# Side-chain replacements in a nanobody against an addiction module antitoxin

The starting design is a nanobody modelled against an addiction module antitoxin from Bacteroidota, which it meets with all three CDRs and part of its framework.

Target: MMNEDDESQEFLYTIIPTSIYKKELKKYKKQPKKFDKIEKIVQILMEKGSEGIPFDRYPHLLTGNYKGCMECHIEPDLLLIWKQYEEEKLIILNRVGTHSELFN

Starting nanobody: QVQLQESGGGLVQPGGSLTLSCAASGYTSSLVIMGWFRQAPGKENEGVAAISLDDGITTYADSVKGRFTISRDNAKDTVYLRMNSLKPEDTAIYYCASIDRSASDDSLFKYWGQGTQVTVSS

Modelled complex:
Amino acid sequence: MMNEDDESQEFLYTIIPTSIYKKELKKYKKQPKKFDKIEKIVQILMEKGSEGIPFDRYPHLLTGNYKGCMECHIEPDLLLIWKQYEEEKLIILNRVGTHSELFN
Amino acid sequence: QVQLQESGGGLVQPGGSLTLSCAASGYTSSLVIMGWFRQAPGKENEGVAAISLDDGITTYADSVKGRFTISRDNAKDTVYLRMNSLKPEDTAIYYCASIDRSASDDSLFKYWGQGTQVTVSS
């Protein structure tokens, strides 16, 4: 079953949410399916960083106001934006929300 | 409903080039991303390239960076995959797929084409 329980889970990156991210996340805490999906992606970021995000989540670099940040799709219209600092092994969670909320 | 139709596959020698096309038809106004996946014999489906229909931002699998270019037609719901410097390991059925903004299920890429065969062989 969970035969790999003996191995400690290794986290390559420290995750720090912004205050805006924390505010936006609150509405999803009332929506268990969406919250679970968000937390699964954040877990991948913590364990493997941006490179661990599956292709079918459409991970990509942003331009404009979010230049240097990465984005992926948790659902078609539920997005996560973060910035990875590779030397520091740090990921800042910037935003989570719909396309209109994040790019309006 | 959205239909995706691929074209442009074929047989090519190593080092050669092909351009694939994918045309979307039907209720395409809610499509936000189109991309390409491929499946080689005996292997799992893998992502190749994708482009946002809204802002044109692209992403590529590491194995194709610098060799493949995805682009879109601003006037139509069509995307292209220009494949240069083709290698035998690029041999696969290439599938066009798209993400619909309004879908709420777990699968992001909801619509899929039937696939087009690309064979890279001497």

Numbering runs sequentially along each chain, without an antibody scheme. Target Tyr58 lies among binder Ile33 of CDR1 and Ala50, Ser52, Ile57 and Thr59 of CDR2, while framework Phe37 rests against target Phe55 and Asp56. CDR3 covers target Asp56, Arg57 and the stretch from His73 to Asp77, and forms salt bridges to target Lys37. All structures and binding effects here are computed rather than measured, and may be mistaken.

1. With asparagine in place of Phe109 in CDR3, the nanobody is predicted to bind far worse. The phenylalanine ring lies against target Asp56, and a small amide probably cannot cover the same surface. The variant has no reliable placement on the target, so its new contacts are unknown.

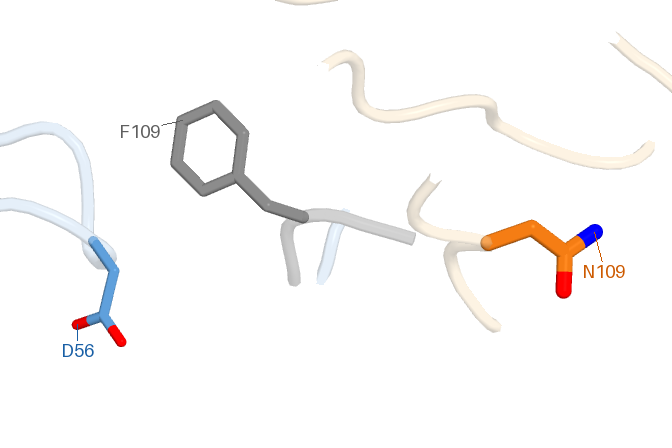
Asparagine in place of binder Phe109, overlaid on the earlier pose near target Asp56, with the old side chain gray, the new one orange and target residues blue. These views use one predicted model apiece and draw its polar contacts as dashes; the text follows the consensus of the predictions, so the two can differ.

2. Arginine in place of the same Phe109 reduces predicted binding. A positive charge beside target Asp56 looks attractive, but no dependable pose emerges. I infer that the ring's packing is worth more here than a possible salt bridge.

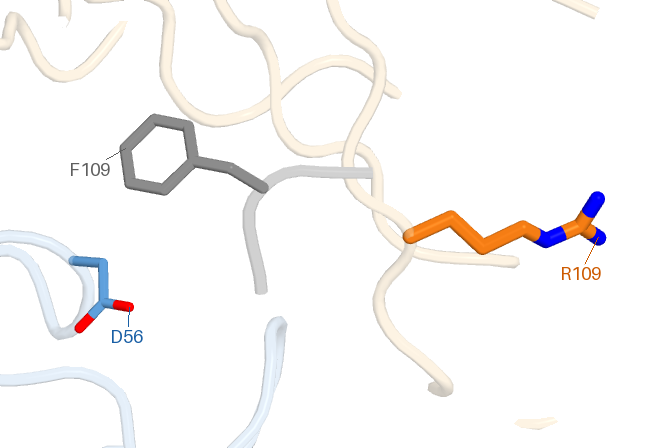
Arginine in place of binder Phe109, overlaid on the earlier pose near target Asp56.

3. Glycine in place of Ala50 in CDR2 makes the design less likely to bind, by the model. The alanine methyl nestles against target Phe55 and Tyr58. Removing it may leave a gap beside those rings or loosen the backbone, though the variant's pose is too uncertain to tell.

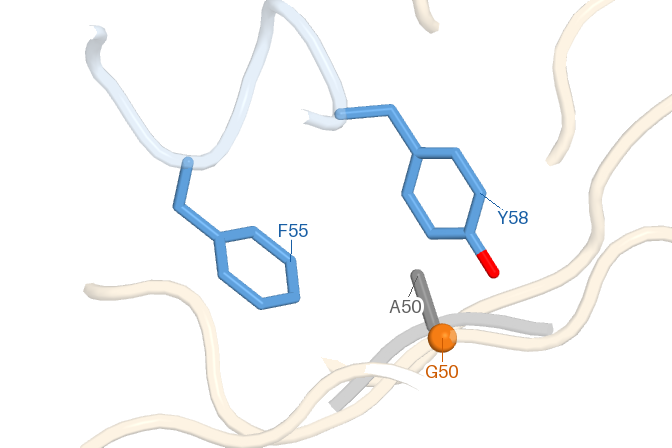
Glycine in place of binder Ala50, with target Phe55 and Tyr58.

4. This design puts tyrosine in place of Asp100, leucine in place of Arg101, and serine in place of both Ala103 and Asp106, and predicted binding falls sharply. Within CDR3, Arg101 originally touches target Asp77, Asp106 pairs with target Lys37, and the other two graze target Pro76. Losing charged side chains may matter, but without a trustworthy pose or separate tests, no single replacement can be blamed.

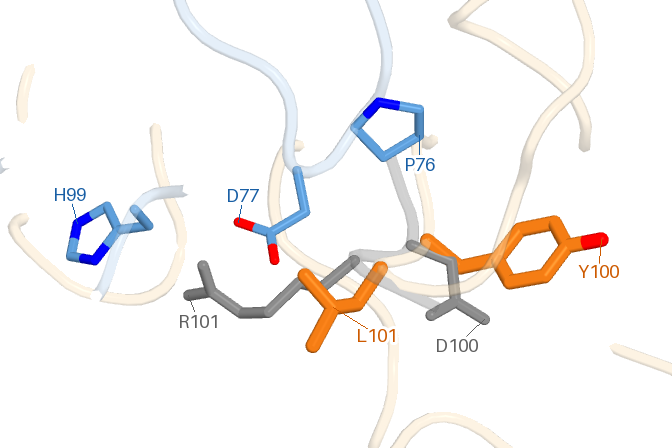
Leucine in place of binder Arg101 and tyrosine in place of Asp100, with target Pro76, Asp77 and His99.

5. Isoleucine in place of Val32 in CDR1 is predicted to strengthen binding. Valine makes no consistent contact, whereas isoleucine, one carbon larger, reaches target Pro76. The added nonpolar contact with the proline ring plausibly explains the gain, and this becomes the best design so far.

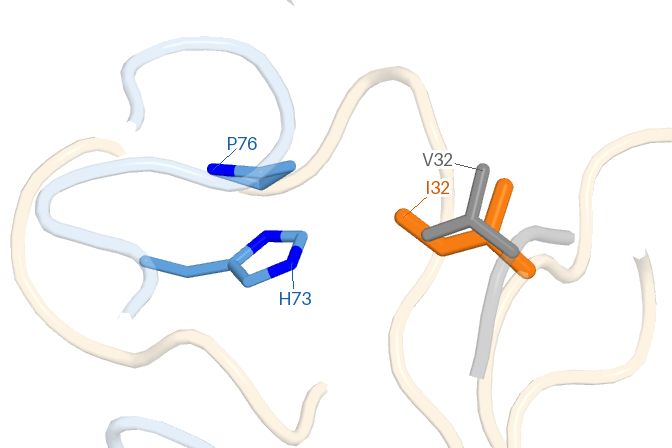
Isoleucine in place of binder Val32, with target His73 and Pro76.

6. On that background, isoleucine in place of Leu108 in CDR3 makes the modelled interface deteriorate badly. Leucine fits among target Arg57, His73, Glu75 and Pro76, while its isomer yields no convincing pose. Since size and hydrophobicity hardly change, branching next to the backbone is the likely trouble.

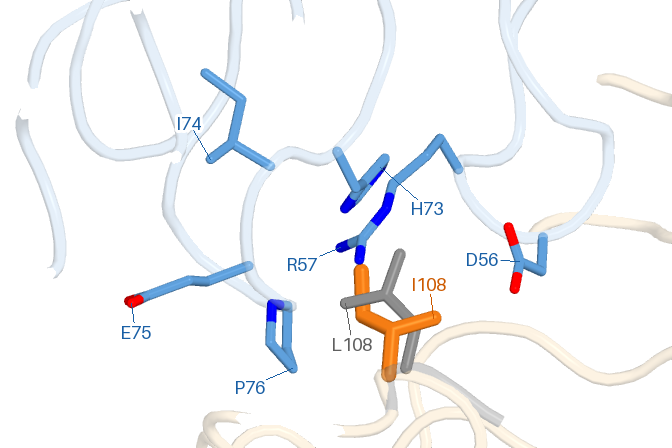
Isoleucine in place of binder Leu108, with target Arg57, His73, Glu75 and Pro76.

7. With tryptophan in place of Ile33, valine in place of both Ile51 and Ile99, and tyrosine in place of Phe109, the design is predicted to bind much worse. The replacements span all three CDRs. Beforehand, Ile33 meets target Tyr58 and His73, Ile51 skims Tyr58, Ile99 touches target Pro76 and Phe109 covers target Asp56. Tryptophan could crowd the site, but the pose is unresolved and the effects cannot be separated.

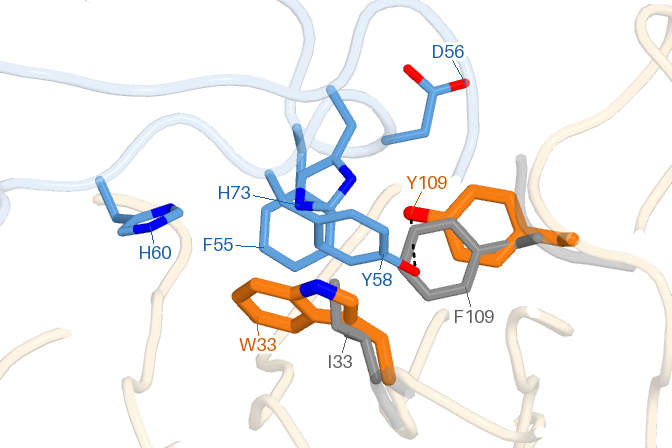
Tryptophan in place of binder Ile33 and tyrosine in place of Phe109, with target Asp56, Tyr58 and His73.

8. Valine in place of Ile33, tyrosine in place of Ile99, valine in place of Ala103 and glycine in place of Asp105 together improve predicted binding. In CDR1, Val33 keeps target Tyr58 but gives up target His73. In CDR3, Tyr99 now lies against that histidine and hydrogen-bonds to it, while retaining target Pro76. Val103 meets target Glu75, where alanine only brushed Pro76. Gly105 sacrifices a salt bridge to target Lys37 but removes a negative charge near Glu75, and binder Arg101 gains a salt bridge to target Asp77. Any of these could contribute, and all four replacements join Ile32 in the best design so far.

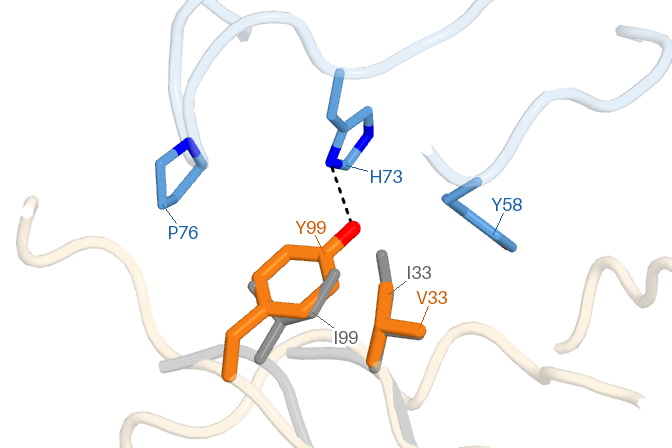
Tyrosine in place of binder Ile99 and valine in place of Ile33, with target Tyr58, His73 and Pro76.

9. Arginine in place of Leu108 is predicted to weaken binding greatly. It touches target Asp56 and Arg57 but abandons target His73, Glu75 and Pro76, and its charge sits close to that of Arg57. Binder Phe37, Val103 and Asp106 also lose contacts, so repulsion and poor fit probably both contribute.

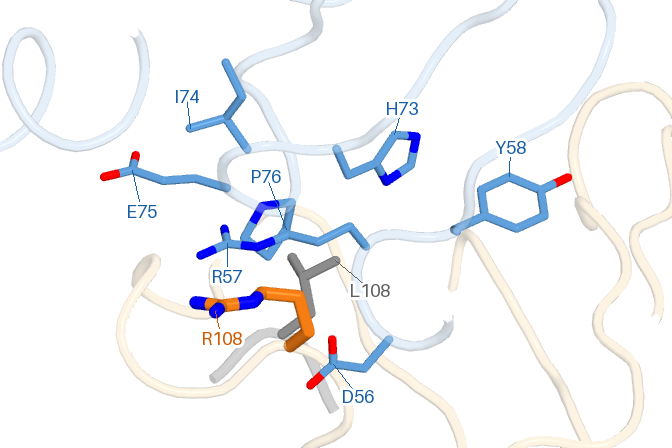
Arginine in place of binder Leu108, with target Asp56, Arg57, His73, Glu75 and Pro76.

10. Phenylalanine in place of Ile57 in CDR2 leaves the design far less likely to bind, by the model. The backbone hydrogen bond to target Tyr58 and the contact with target His60 persist, and the ring also reaches target Leu62 and Thr63. These contacts do not explain the loss, a reminder that a wider footprint need not be better.

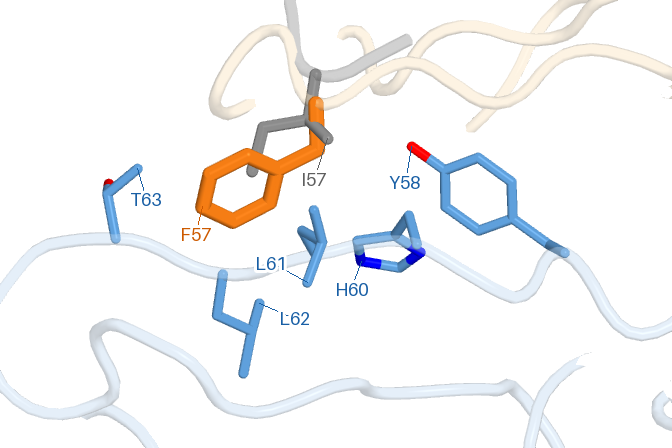
Phenylalanine in place of binder Ile57, with target Tyr58, His60, Leu62 and Thr63.

11. With leucine in place of Tyr99, predicted binding is greatly reduced. Leucine still touches target Pro76 but loses both the packing and the hydrogen bond with target His73. The salt bridge from binder Arg101 and the contact from Val103 go too, suggesting that tyrosine also helps position CDR3.

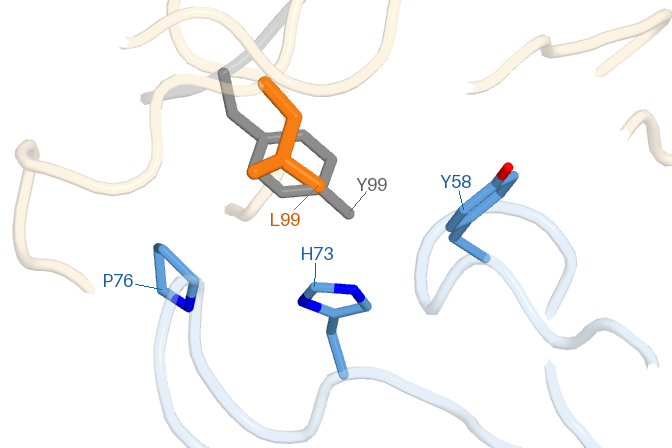
Leucine in place of binder Tyr99, with target Tyr58, His73 and Pro76.

12. Tyrosine in place of Leu108 gives a design predicted to bind far worse. It hydrogen-bonds to target Arg57 and the backbone of target Ile74, but no longer touches His73. Meanwhile binder Phe37 loses target Asp56, Val103 loses target Glu75, and Asp106 loses its backbone hydrogen bond to Arg57. The larger ring seems to make its bonds at its neighbours' expense.

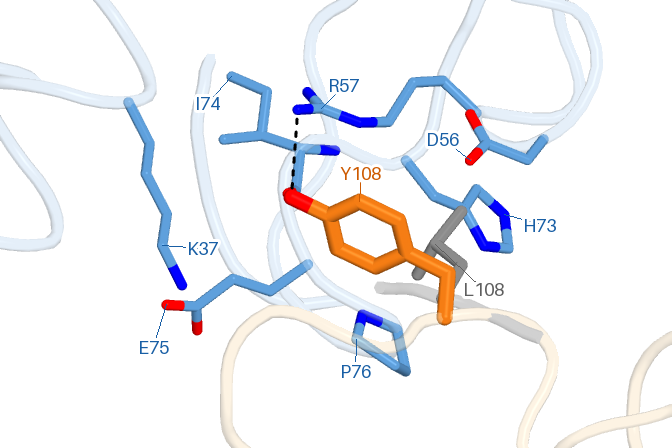
Tyrosine in place of binder Leu108, with target Arg57, His73, Ile74, Glu75 and Pro76.

13. When leucine stands in place of Phe109, the modelled interface deteriorates severely. The ring against target Asp56 is gone, and the nanobody cannot be placed with any certainty. Hydrophobicity alone appears insufficient, so the size or flat face of phenylalanine may be what counts.

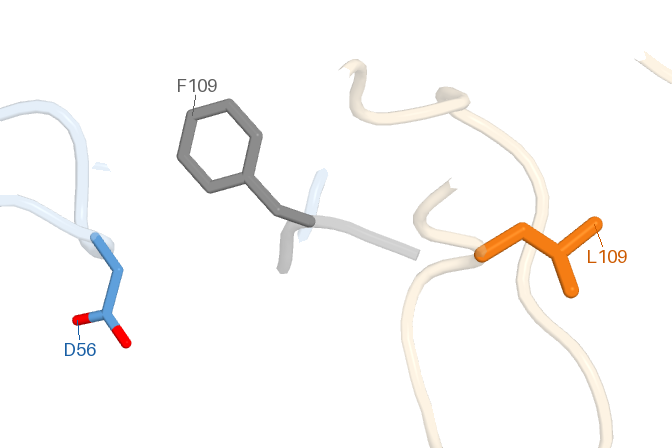
Leucine in place of binder Phe109, overlaid on the earlier pose near target Asp56.

14. Arginine in place of Tyr99 makes the design much less likely to bind, by the model. Arginine is long and can donate hydrogen bonds, yet no settled pose results. A flexible, charged chain presumably cannot reproduce the ring's fit against target His73 and Pro76.

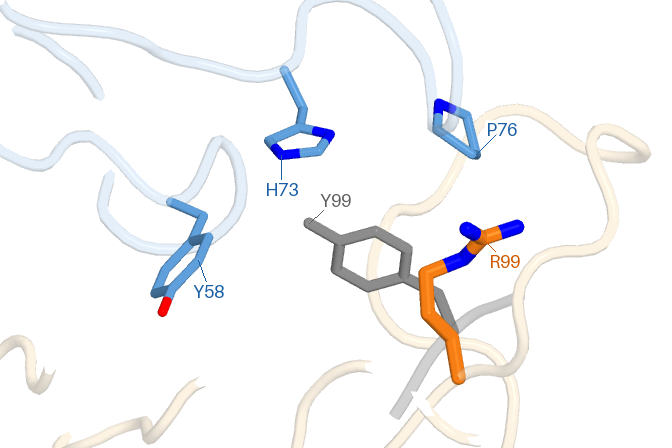
Arginine in place of binder Tyr99, with target Tyr58, His73 and Pro76.

15. With asparagine in place of Ser107 in CDR3, the modelled interface improves. Both residues make only glancing contact with target Arg57, so the contacts offer no explanation, though an effect on loop conformation is possible. Asn107 is carried forward in the best design so far.

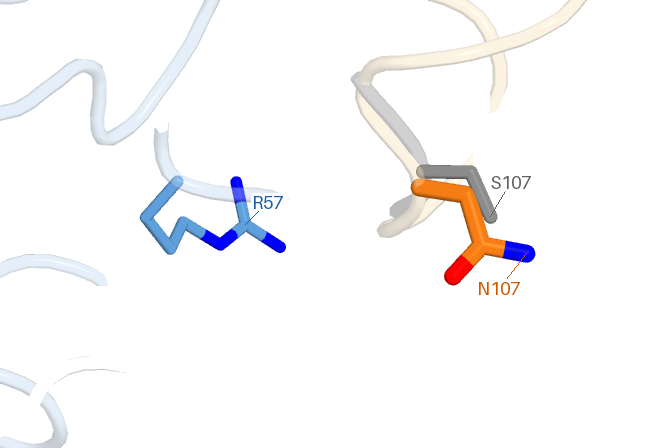
Asparagine in place of binder Ser107, with target Arg57.

16. Asparagine in place of Lys110, also in CDR3, is predicted to weaken binding markedly. Neither side chain has a persistent contact with the target. Any cause would seem indirect, perhaps through loop shape or overall charge.

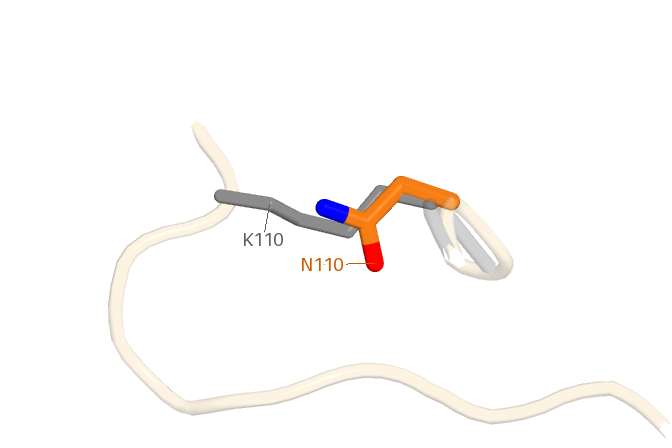
Asparagine in place of binder Lys110, with no target residue near enough to draw.

17. Isoleucine in place of Tyr99 restores the starting residue, and predicted binding is much reduced. Contact with target Pro76 survives, but target His73 is lost and binder Val103 leaves target Glu75. A salt bridge regained between binder Asp106 and target Lys37 apparently cannot compensate. This reversal isolates the tyrosine's value, at least alongside the other retained replacements.

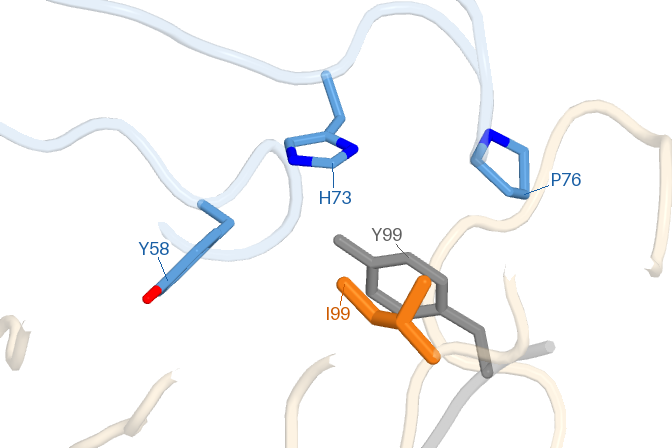
Isoleucine in place of binder Tyr99, with target Tyr58, His73 and Pro76.

The best overall is design 15, which is predicted to bind far better than the start and has a confidently modelled interface. It differs by Ile32, Val33, Tyr99, Val103, Gly105 and Asn107.

Final nanobody: QVQLQESGGGLVQPGGSLTLSCAASGYTSSLIVMGWFRQAPGKENEGVAAISLDDGITTYADSVKGRFTISRDNAKDTVYLRMNSLKPEDTAIYYCASYDRSVSGDNLFKYWGQGTQVTVSS

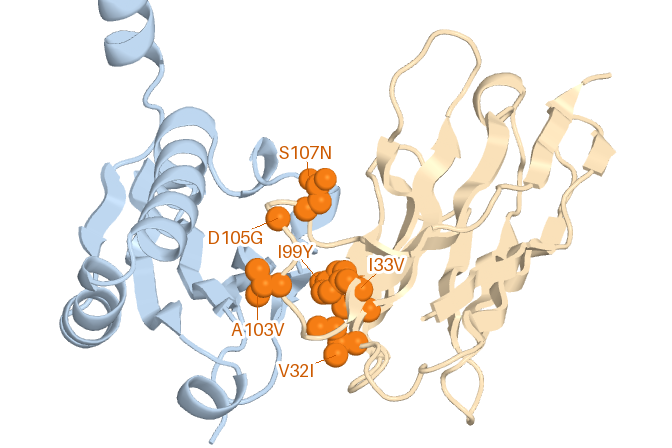
The whole final complex, with the target pale blue, the binder pale orange and side chains that differ from the start as orange spheres.

The predictions favor a binder that fits closely over two neighbouring patches. Around target Phe55 and Tyr58, it keeps Val33, Phe37, Ser52 and Thr59, with alanine preferred to glycine at 50 and isoleucine to phenylalanine at 57. Around target His73 to Pro76, they favor isoleucine at 32 to reach the proline, tyrosine at 99 for both packing and a hydrogen bond, and leucine's particular shape at 108. Phenylalanine at 109 covers target Asp56. Binder Asn107 and Lys110 are preferred for reasons the contacts do not reveal, while Val33, Val103 and Gly105 are supported only as part of a group.

The predictions argue against aliphatic residues or arginine at 99, against branching near the backbone, extra bulk or positive charge at 108, and against losing the ring at 109. They also caution against new hydrogen bonds that come at the cost of neighbouring contacts.